# Antibody Fv design against the sulfur carrier protein ThiS

ThiS is a small bacterial sulfur carrier protein used in thiamine biosynthesis, and this one comes from Pseudomonadota. The site spans several strands, a short helix and neighboring loops, including the C-terminal tail.

Target sequence: MRISVTVNGTKREFEAPVNIGGALKVEGYEGMLVAVAVNGHFVPKAQHGVSRLKDGDEVEIVSPMQGG

Starting Fv: VH: QVQLQESGPGLVKPSETLSLTCTVSGGSVTSSNYIWGWIRQPPGKGLEWIGSILAGRILHYNPSLKSRVTISVDTSKNQFSLKMNSMTAADTAVYYCARSGPDLDEGRGVQFGGPIDYWGQGTLVTVSS VL: QSALTQPPSVSGAPGQRVAISCTGSSANIGAGEYVHWYQQLPRTAPKLLIYGNSKRASGVPDRFSGSQSGTSASLVITGLQPEDEADYFCQSADDITSDPVFGTGTKVTVL

Folding the sequences together gives this model.
């Protein structure tokens, strides 16, 4: 089953089930230092491998500037 | 130079909602480099984190307070705000707005547990019974 | 939300050395989360003193130093001065939730 998820304002489709870690890999963020929110709420990195996305979720991926 | 200033009422009745605003100058509340937060300190006691917002849109709340707290941003005024419902005497405290910057070591970037490099002056909120 | 444990007070004469411990657990300091320190002068807001375990914030004299070992951290003040009389708080983070975790606070008295 495919789901529609908004990633940084752009609609993307994923094959469900998909977790945040999987979505980050598909979107080209594998191995990158990023902050992730789902529907406006921060999801800690330790939870990326278990937090599933649902149809209509809004995902924000932020790459904070390093070193100040 | 970044400056933060809290504003709002100093007295709140029990069961009512606290509403505080932090006005930021010298920096942007939507910057992805910084987390903006609320911290409180009961008189003579320690510090308790209430909640924070990253880049003007990513929220993280203290789980013991989450059910009654809302943090929001007004980008046009460069402000962020705290609403806290159902106030009781236990909520009497000095309320600080604050900025958390990136951990400067080892390229970790900004973290919700990172150092708080700017604090507002604090505003005492008393909940009268 | 867990607190990091600090001694309630420490004291020293001018010129002496004082140390403030900050004891956490495997869920924060022991998991490799950094420790930051704040100075709070009477009736003022906290001010960042030390970050990233041992880095001094801008304008902080080198008589202030921080360190971390195991599940604990330490702030050391050498050459104690009257203006150092304040409350000191450590801060780390929960390694799972990223929640900030503050210490219980230590009052430093200069005799």
């Amino acid at each position: 089953m495919r789901i529609s998820v908004t990633v940084n304002g752009t609609k993307r489709e994923f094959e469900a089930p998909v977790n945040i870690g999987g979505a980050l890999k598909v979107e080209g963020y594998e191995g990158m230092l990023v902050a992730v929110a789902v529907n406006g709420h921060f999801v800690p990195k330790a939870q990326h491998g278990v937090s599933r996305l649902k149809d209509g979720d809004e995902v924000e991926i932020v790459s904070p500037m390093q070193g100040g | 130079q970044v400056q933060l200033q809290e504003s709002g009422p100093g007295l709140v009745k029990p069961s009512e909602t606290l509403s505080l605003t932090c006005t930021v100058s010298g920096g942007s509340v939507t910057s992805s480099n910084y987390i903006w937060g609320w911290i409180r300190q009961p008189p003579g006691k320690g510090l308790e984190w209430i909640g924070s917002i990253l880049a003007g849109r990513i929220l993280h709340y203290n789980p013991s307070l989450k059910s009654r707290v809302t943090i929001s941003v007004d980008t046009s005024k460069n402000q962020f705000s705290l609403k806290m419902n159902s106030m009781t005497a236990a909520d009497t405290a000095v309320y600080y707005c604050a900025r958390s910057g990136p951990d400067l070591d080892e390229g970790r970037g900004v973290q919700f547990g990172g150092p708080i490099d700017y604090w507002g002056q604090g505003t005492l909120v008393t909940v009268s019974s | 939300q867990s607190a990091l444990t600090q001694p309630p007070s420490v004291s020293g004469a001018p010129g002496q050395r004082v140390a403030i411990s900050c004891t956490g657990s495997s869920a924060n300091i022991g998991a490799g989360e950094y420790v930051h320190w704040y100075q709070q002068l009477p009736r003022t807001a906290p001010k960042l003193l030390i970050y990233g375990n041992s880095k001094r914030a801008s304008g902080v004299p080198d008589r202030f130093s921080g360190s971390q070992s195991g599940t604990s951290a330490s702030l050391v003040i050498t050459g104690l001065q009257p203006e150092d009389e304040a409350d000191y708080f450590c801060q780390s983070a929960d390694d799972i939730t990223s929640d900030p975790v503050f210490g219980t606070g230590t009052k430093v008295t200069v005799l």

The structures and binding effects described here all come from computation, with nothing measured. Numbering is sequential along each chain rather than following an antibody scheme. Binder residues are labelled VH or VL, and unlabelled residues belong to ThiS. Each candidate is built on, and compared with, the incumbent: the best design so far.

## 1. VH position 57

The first swap is VH arginine 57 to glycine, in CDR-H2. The arginine lies against Glu60 and forms a salt bridge with it. The modelled interaction gets weaker, and the starting design stays. The candidate has no reliable pose, but losing the charge pair is a plausible cause.

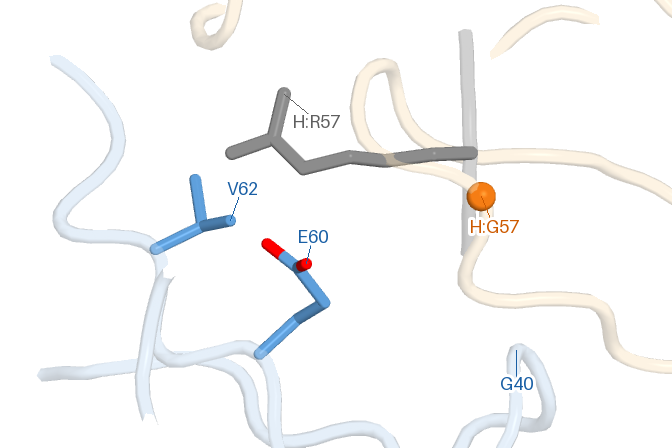
VH arginine 57 to glycine, overlaid on the earlier pose, with the old side chain gray, the new residue orange and target Gly40, Glu60 and Val62 blue. Here and below, any dashes link polar atoms that lie close in one sampled model; the text goes by what most predictions agree on, which may be fewer bonds.

## 2. VH 108 and VL 98

VH arginine 108 to glycine comes with VL serine 98 to aspartate. The CDR-H3 arginine only grazes Leu33, while the CDR-L3 serine rests on Phe42. The candidate ranks about level and is not kept. Its placement is too uncertain to show how either swap is accommodated.

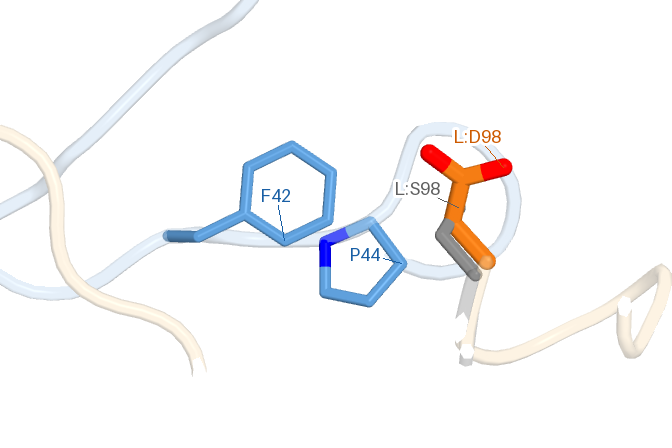
VL serine 98 to aspartate, with target Phe42 and Pro44.

## 3. VH 57 and 102

This candidate combines VH arginine 57 to glycine with VH proline 102 to phenylalanine. The arginine pairs with Glu60, and the CDR-H3 proline has no consistent contact. Predicted affinity is essentially unchanged, so the incumbent stays.

The pose shifts: VH Gly57 brushes Gly40, and VH Phe102 sits on Pro64. The VH Glu106 backbone gains a hydrogen bond to Lys45, VH Val110 meets Ala35, and VL Ser98 meets Pro44. Since the glycine alone ranks worse, the phenylalanine appears to compensate, perhaps through ring-against-ring packing.

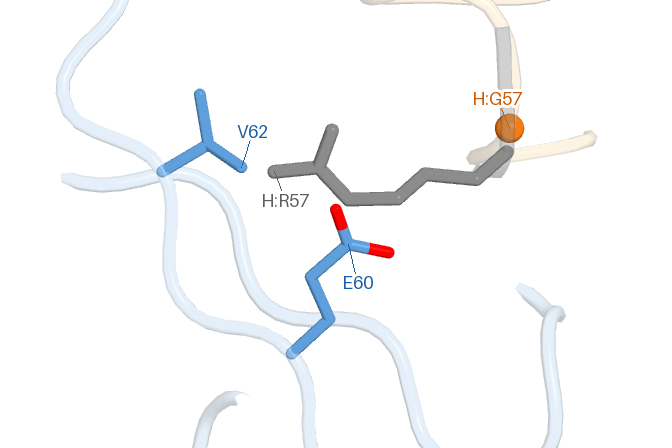
VH arginine 57 to glycine, with target Glu60 and Val62.

## 4. VH 108 and VL 33

VH arginine 108 to glycine is paired with VL glutamate 33 to methionine, in CDR-L1. The arginine skims Leu33, and the glutamate makes no lasting contact. The ranking hardly moves, and neither swap is kept. VH Gly108 lightly touches Pro64 and VL Met33 stays off the target, consistent with both being peripheral.

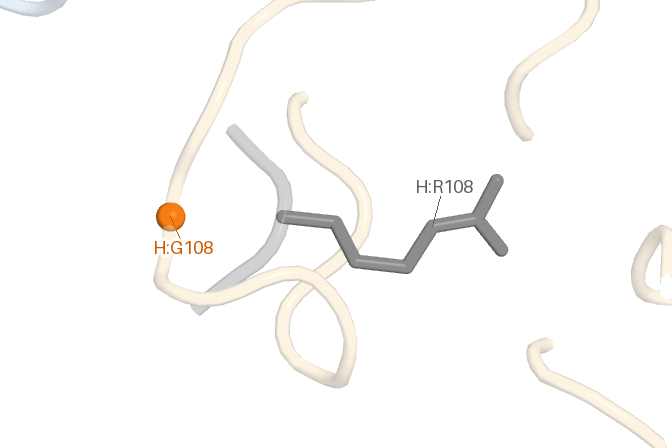
VH arginine 108 to glycine, with the old binder overlaid on the new pose and no target residue near enough to draw.

## 5. VH 59 and 112

The swaps are VH leucine 59 to arginine and VH phenylalanine 112 to leucine. The CDR-H2 leucine makes backbone-to-backbone hydrogen bonds with Gly40 and Phe42, and the CDR-H3 phenylalanine leans on Phe42. The pair is computed to be unfavorable and is dropped. No dependable pose emerges; disturbed backbone pairing or lost aromatic contact could be responsible.

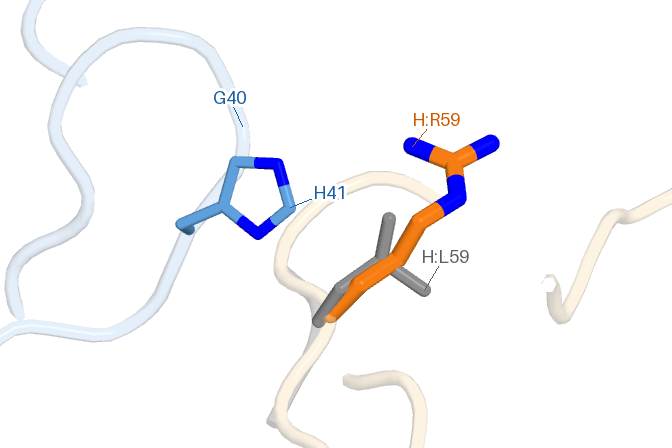
VH leucine 59 to arginine, overlaid on the earlier pose, with target Gly40 and His41.

## 6. VH 57 and 59

Here VH arginine 57 to valine joins VH leucine 59 to valine, changing the residues that bond to Glu60 and to the Gly40 and Phe42 backbone. The candidate ranks worse and is set aside. Its pose is uncertain. Valine cannot form a salt bridge, and its branching close to the backbone might also hinder the pairing.

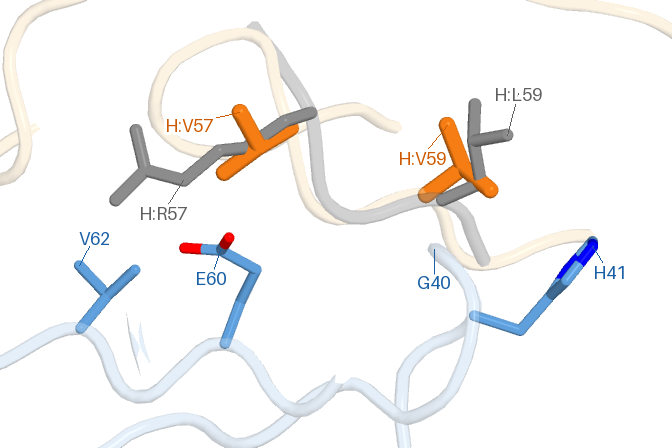
VH leucine 59 to valine and VH arginine 57 to valine, with target Gly40, His41, Glu60 and Val62.

## 7. VH 57 and VL 96

VH arginine 57 to serine accompanies VL isoleucine 96 to leucine. The arginine is the partner of Glu60, and the CDR-L3 isoleucine packs against Ala46 in the helix. The modelled interaction is about as strong as before, leaving the incumbent in place. One swap might offset the other, but there is no trustworthy pose to check.

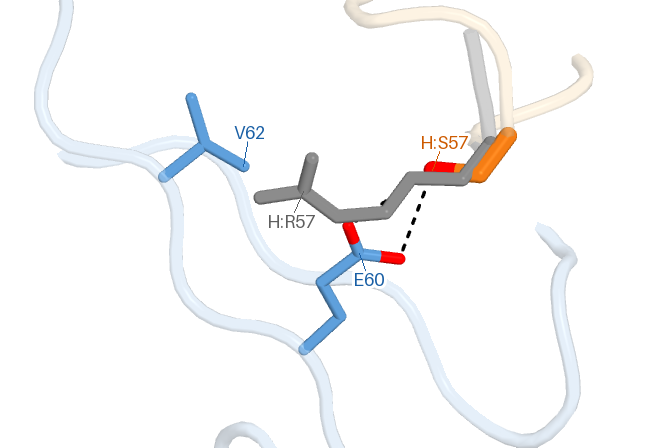
VH arginine 57 to serine, with target Glu60 and Val62.

## 8. VH position 112

VH phenylalanine 112 to leucine is now tested alone, replacing the ring that rests on Phe42. Predicted affinity is lower, and the phenylalanine stays. Although the candidate cannot be placed reliably, the result suggests that Phe42 prefers a broad aromatic partner here. This swap could also account for the loss in candidate 5.

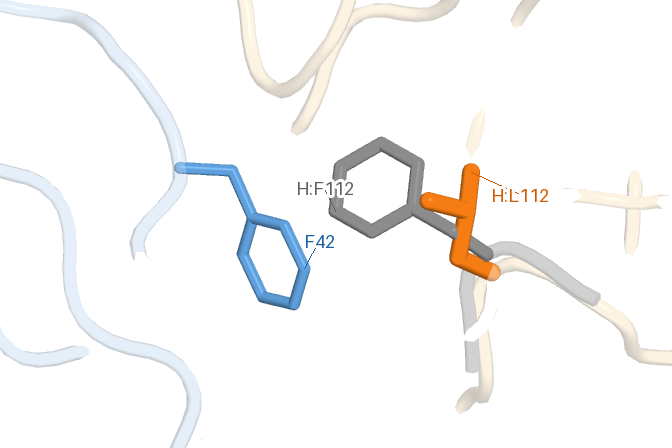
VH phenylalanine 112 to leucine, overlaid on the earlier pose, with target Phe42.

## 9. VH 58 and VL 95

This candidate carries VH isoleucine 58 to methionine and VL aspartate 95 to glycine. The CDR-H2 isoleucine contacts Ala37, Phe42 and Val62, while the CDR-L3 aspartate has no regular partner. The modelled interaction gets stronger, and both swaps enter the incumbent.

VH Met58 stretches over Ala35, Val36, Ala37, Glu60 and Val62, and VL Gly95 grazes Ala46. New hydrogen bonds join VH Ser32 to the Ser63 backbone, and the VL Ile96 backbone to Gln47. Flexible methionine may fit these mostly nonpolar strands better, and glycine may let CDR-L3 settle against the helix, but their contributions cannot be separated.

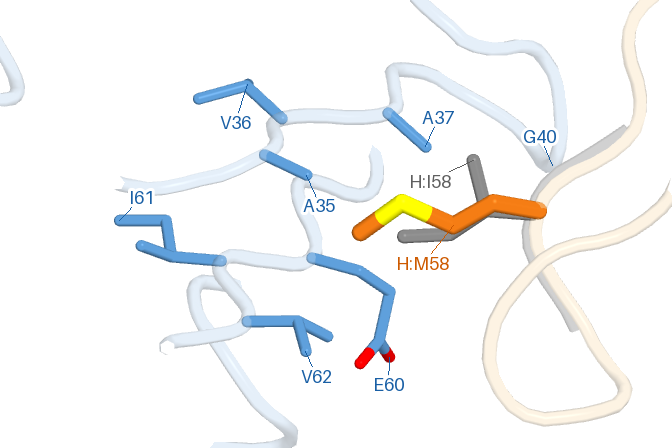
VH isoleucine 58 to methionine, with target Ala35, Val36, Ala37, Gly40, Glu60, Ile61 and Val62.

## 10. VL position 96

The swap is VL isoleucine 96 to leucine, at the residue whose backbone now bonds to Gln47. The candidate ranks better and becomes the incumbent. That bond persists, while VH Val110 loses its contact with Pro64. These contacts do not explain the gain, though moving the side-chain branch outward may ease the fit beside the helix.

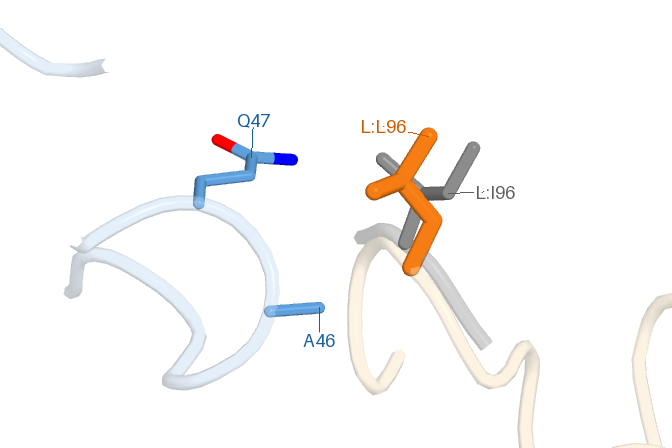
VL isoleucine 96 to leucine, with target Ala46 and Gln47.

## 11. VH position 108

VH arginine 108 to valine changes a residue that only brushes Leu33. The swap is computed to be unfavorable and is discarded. Valine makes the same faint contact, so the interface offers no explanation. Because both candidates with glycine here rank level, an effect of valine on loop shape seems likelier than a need for arginine.

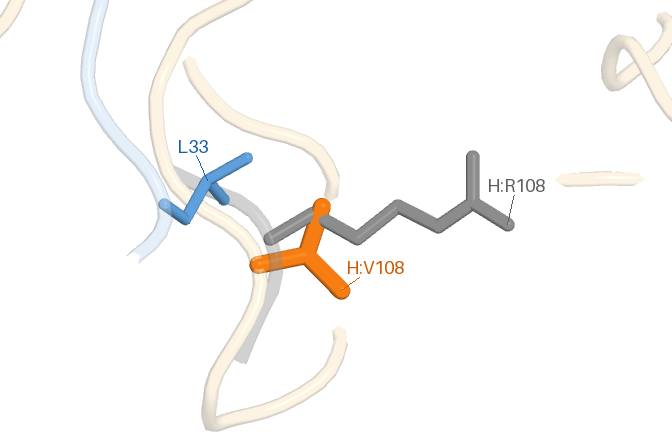
VH arginine 108 to valine, with target Leu33.

## 12. VH 32 and 58

VH serine 32 to histidine is combined with VH methionine 58 to phenylalanine. In the incumbent, the CDR-H1 serine skims Val62 through Met65, and the methionine covers Ala35 through Ala37, Phe42 and Val62. Predicted affinity is far lower, and neither swap survives. No reliable pose is found. Both swaps put rigid rings close to the target, so either could cause crowding.

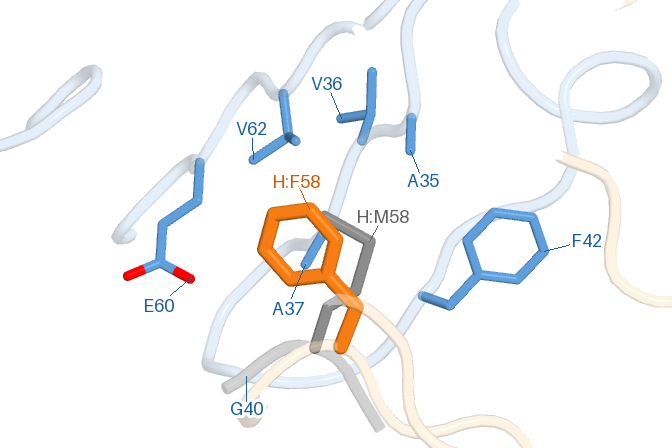
VH methionine 58 to phenylalanine, with target Ala35, Val36, Ala37, Gly40, Phe42, Glu60 and Val62.

## 13. VH 57 and VL 97

The swaps are VH arginine 57 to threonine and VL threonine 97 to isoleucine. The arginine bridges to Glu60, and the CDR-L3 threonine lightly touches Phe42, Pro44 and Gln47. This candidate ranks worse than the incumbent, which stays.

VH Thr57 hydrogen-bonds to Glu60, VL Ile97 keeps the same light contacts, and VH Leu54 gains packing with Val62. A neutral hydrogen bond may be a poor substitute for the charge pair, although the VL swap could contribute.

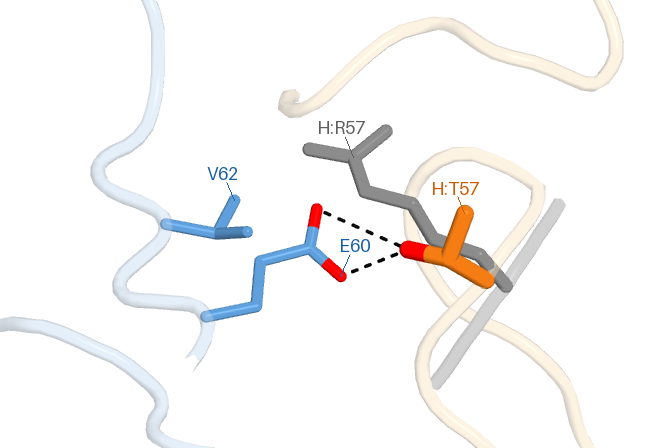
VH arginine 57 to threonine, with target Glu60 and Val62.

## 14. VH position 57

VH arginine 57 to histidine is the only swap, again at the salt bridge with Glu60. The modelled interaction gets weaker, so arginine is retained. Histidine lies against Glu60 without bridging to it. It is shorter and mostly uncharged at neutral pH, which suggests that contact alone is not enough here.

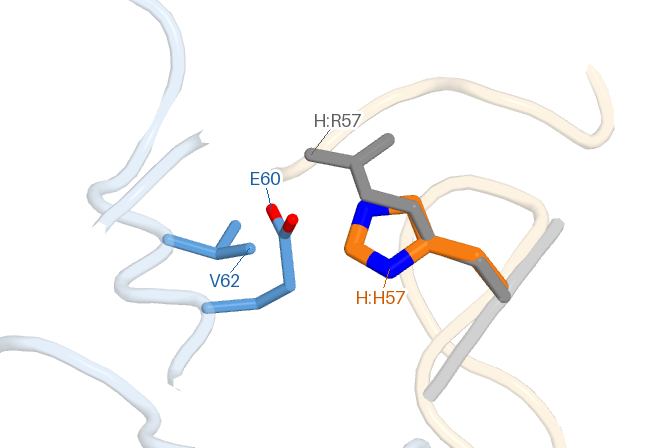
VH arginine 57 to histidine, with target Glu60 and Val62.

## 15. VH 59 and VL 97

VH leucine 59 to threonine comes with VL threonine 97 to tyrosine. The leucine pairs with the backbone of Gly40 and Phe42, and the threonine grazes Phe42, Pro44 and Gln47. Together they are computed to be unfavorable, and both are dropped.

VH Thr59 keeps only the Phe42 bond, VL Tyr97 adds no contact, and VL Leu96 loses its bond to Gln47. The missing hydrogen bonds probably matter, whichever swap is responsible.

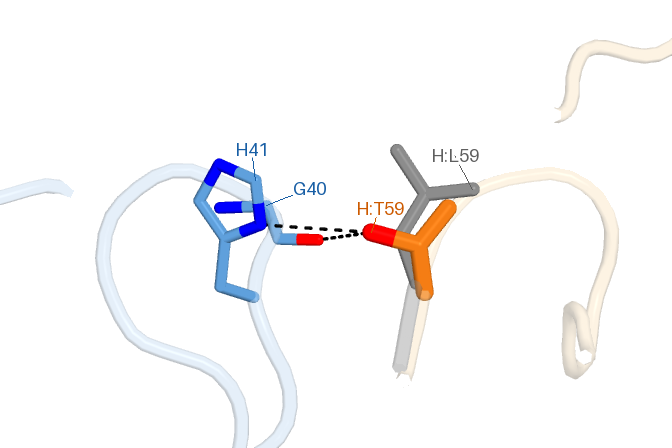
VH leucine 59 to threonine, with target Gly40 and His41.

## 16. VH 58 and 108

This candidate pairs VH methionine 58 to aspartate with VH arginine 108 to phenylalanine. The methionine covers the patch around Ala37 and Val62, while the arginine just reaches Leu33. It ranks far worse and is discarded. The pose is unresolved. Burying a carboxylate on nonpolar residues near Glu60 would be costly, but the phenylalanine may share the blame.

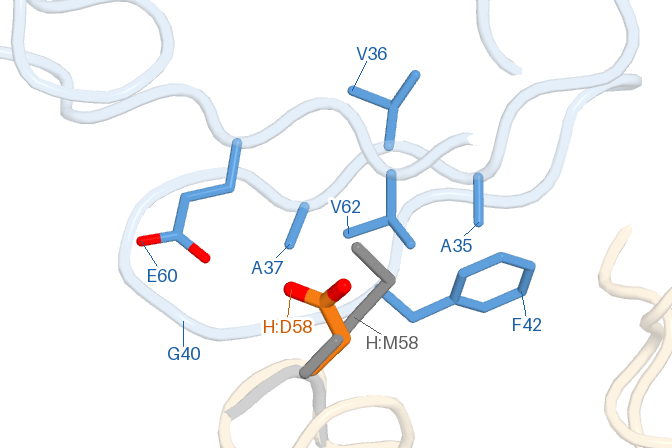
VH methionine 58 to aspartate, overlaid on the earlier pose, with target Ala35, Val36, Ala37, Gly40, Phe42, Glu60 and Val62.

## 17. VH 59 and VL 96

VH leucine 59 to alanine joins VL leucine 96 to phenylalanine. Both leucines bond through their backbones, the first to Gly40 and Phe42 and the second to Gln47. Predicted affinity is lower, and the incumbent holds.

VL Phe96 keeps its bond and adds packing against Gln47, but VH Ala59 retains only a faint touch on Phe42. The lost pairing is the likelier cause, hinting that a side chain can help position backbone bonds.

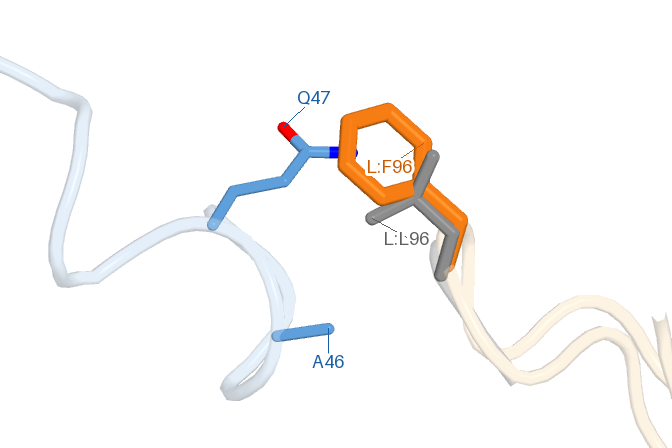
VL leucine 96 to phenylalanine, with target Ala46 and Gln47.

## 18. VH 56 and 107

The swaps are VH glycine 56 to alanine in CDR-H2 and VH glycine 107 to glutamate in CDR-H3. The first glycine has no stable contact, and the second skims Leu33. The modelled interaction gets much stronger, and this candidate becomes the incumbent.

VH Ala56 still has no steady contact, and VH Glu107 only brushes Lys45. Elsewhere, VH Pro102 now packs against Pro64, and VH Leu104 against Met65 and Gln66. Replacing glycines may steady the loops and seat CDR-H3 on the tail, perhaps helped by attraction to Lys45. Neither swap is tested alone.

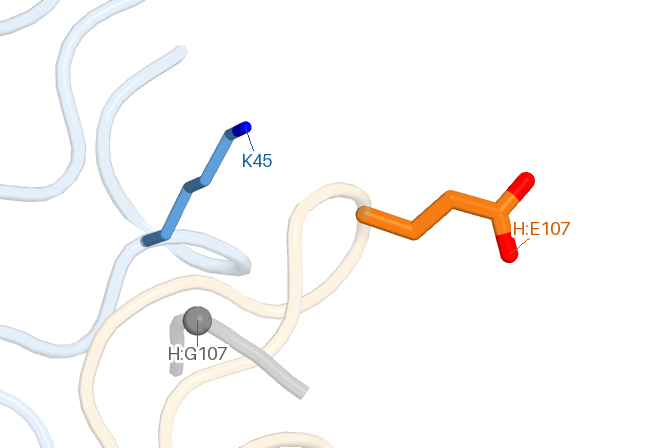
VH glycine 107 to glutamate, with the old binder overlaid on the new pose and target Lys45 drawn.

## The resulting design

Candidate 18 is the best overall and ranks far better than the start, with a confidently predicted interface. It carries VH Ala56, VH Met58, VH Glu107, VL Gly95 and VL Leu96.

Final Fv: VH: QVQLQESGPGLVKPSETLSLTCTVSGGSVTSSNYIWGWIRQPPGKGLEWIGSILAARMLHYNPSLKSRVTISVDTSKNQFSLKMNSMTAADTAVYYCARSGPDLDEERGVQFGGPIDYWGQGTLVTVSS VL: QSALTQPPSVSGAPGQRVAISCTGSSANIGAGEYVHWYQQLPRTAPKLLIYGNSKRASGVPDRFSGSQSGTSASLVITGLQPEDEADYFCQSADGLTSDPVFGTGTKVTVL

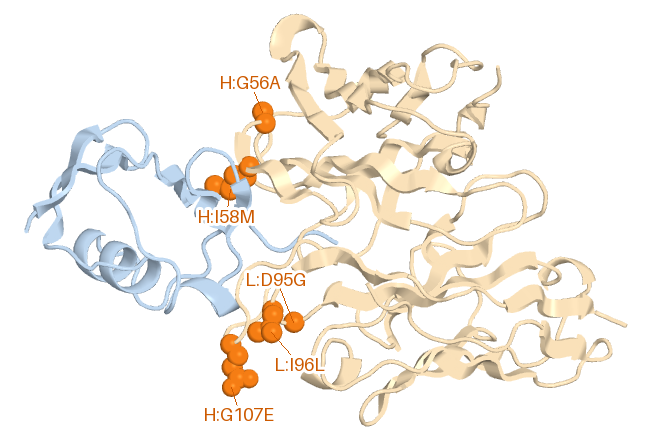
The whole final complex, with ThiS pale blue, the Fv pale orange and side chains that differ from the start as orange spheres.

## What ThiS wants from a binder

The predictions favor an interface centered on CDR-H2. VH 57 is best as arginine, pairing with Glu60. VH 58 suits a flexible nonpolar side chain, such as methionine, across Ala35 through Ala37 and Val62. Leucine at VH 59 appears to support backbone pairing with Gly40 and Phe42, while also packing against His41.

Around that center, they favor an aromatic VH 112 on Phe42 and leucine at VL 96 beside Ala46 and Gln47. The tail is held by VH Asn33, bonded to the Met65 backbone, and by nonpolar VH Pro102 and VH Leu104. VH Ala56 with VH Glu107 is favored as a pair, despite little direct contact.

The predictions argue against removing the charge at VH 57 without compensation, leucine at VH 112 and valine at VH 108. They also disfavor phenylalanine or aspartate at VH 58 and every replacement tried at VH 59, though those swaps appear only alongside others.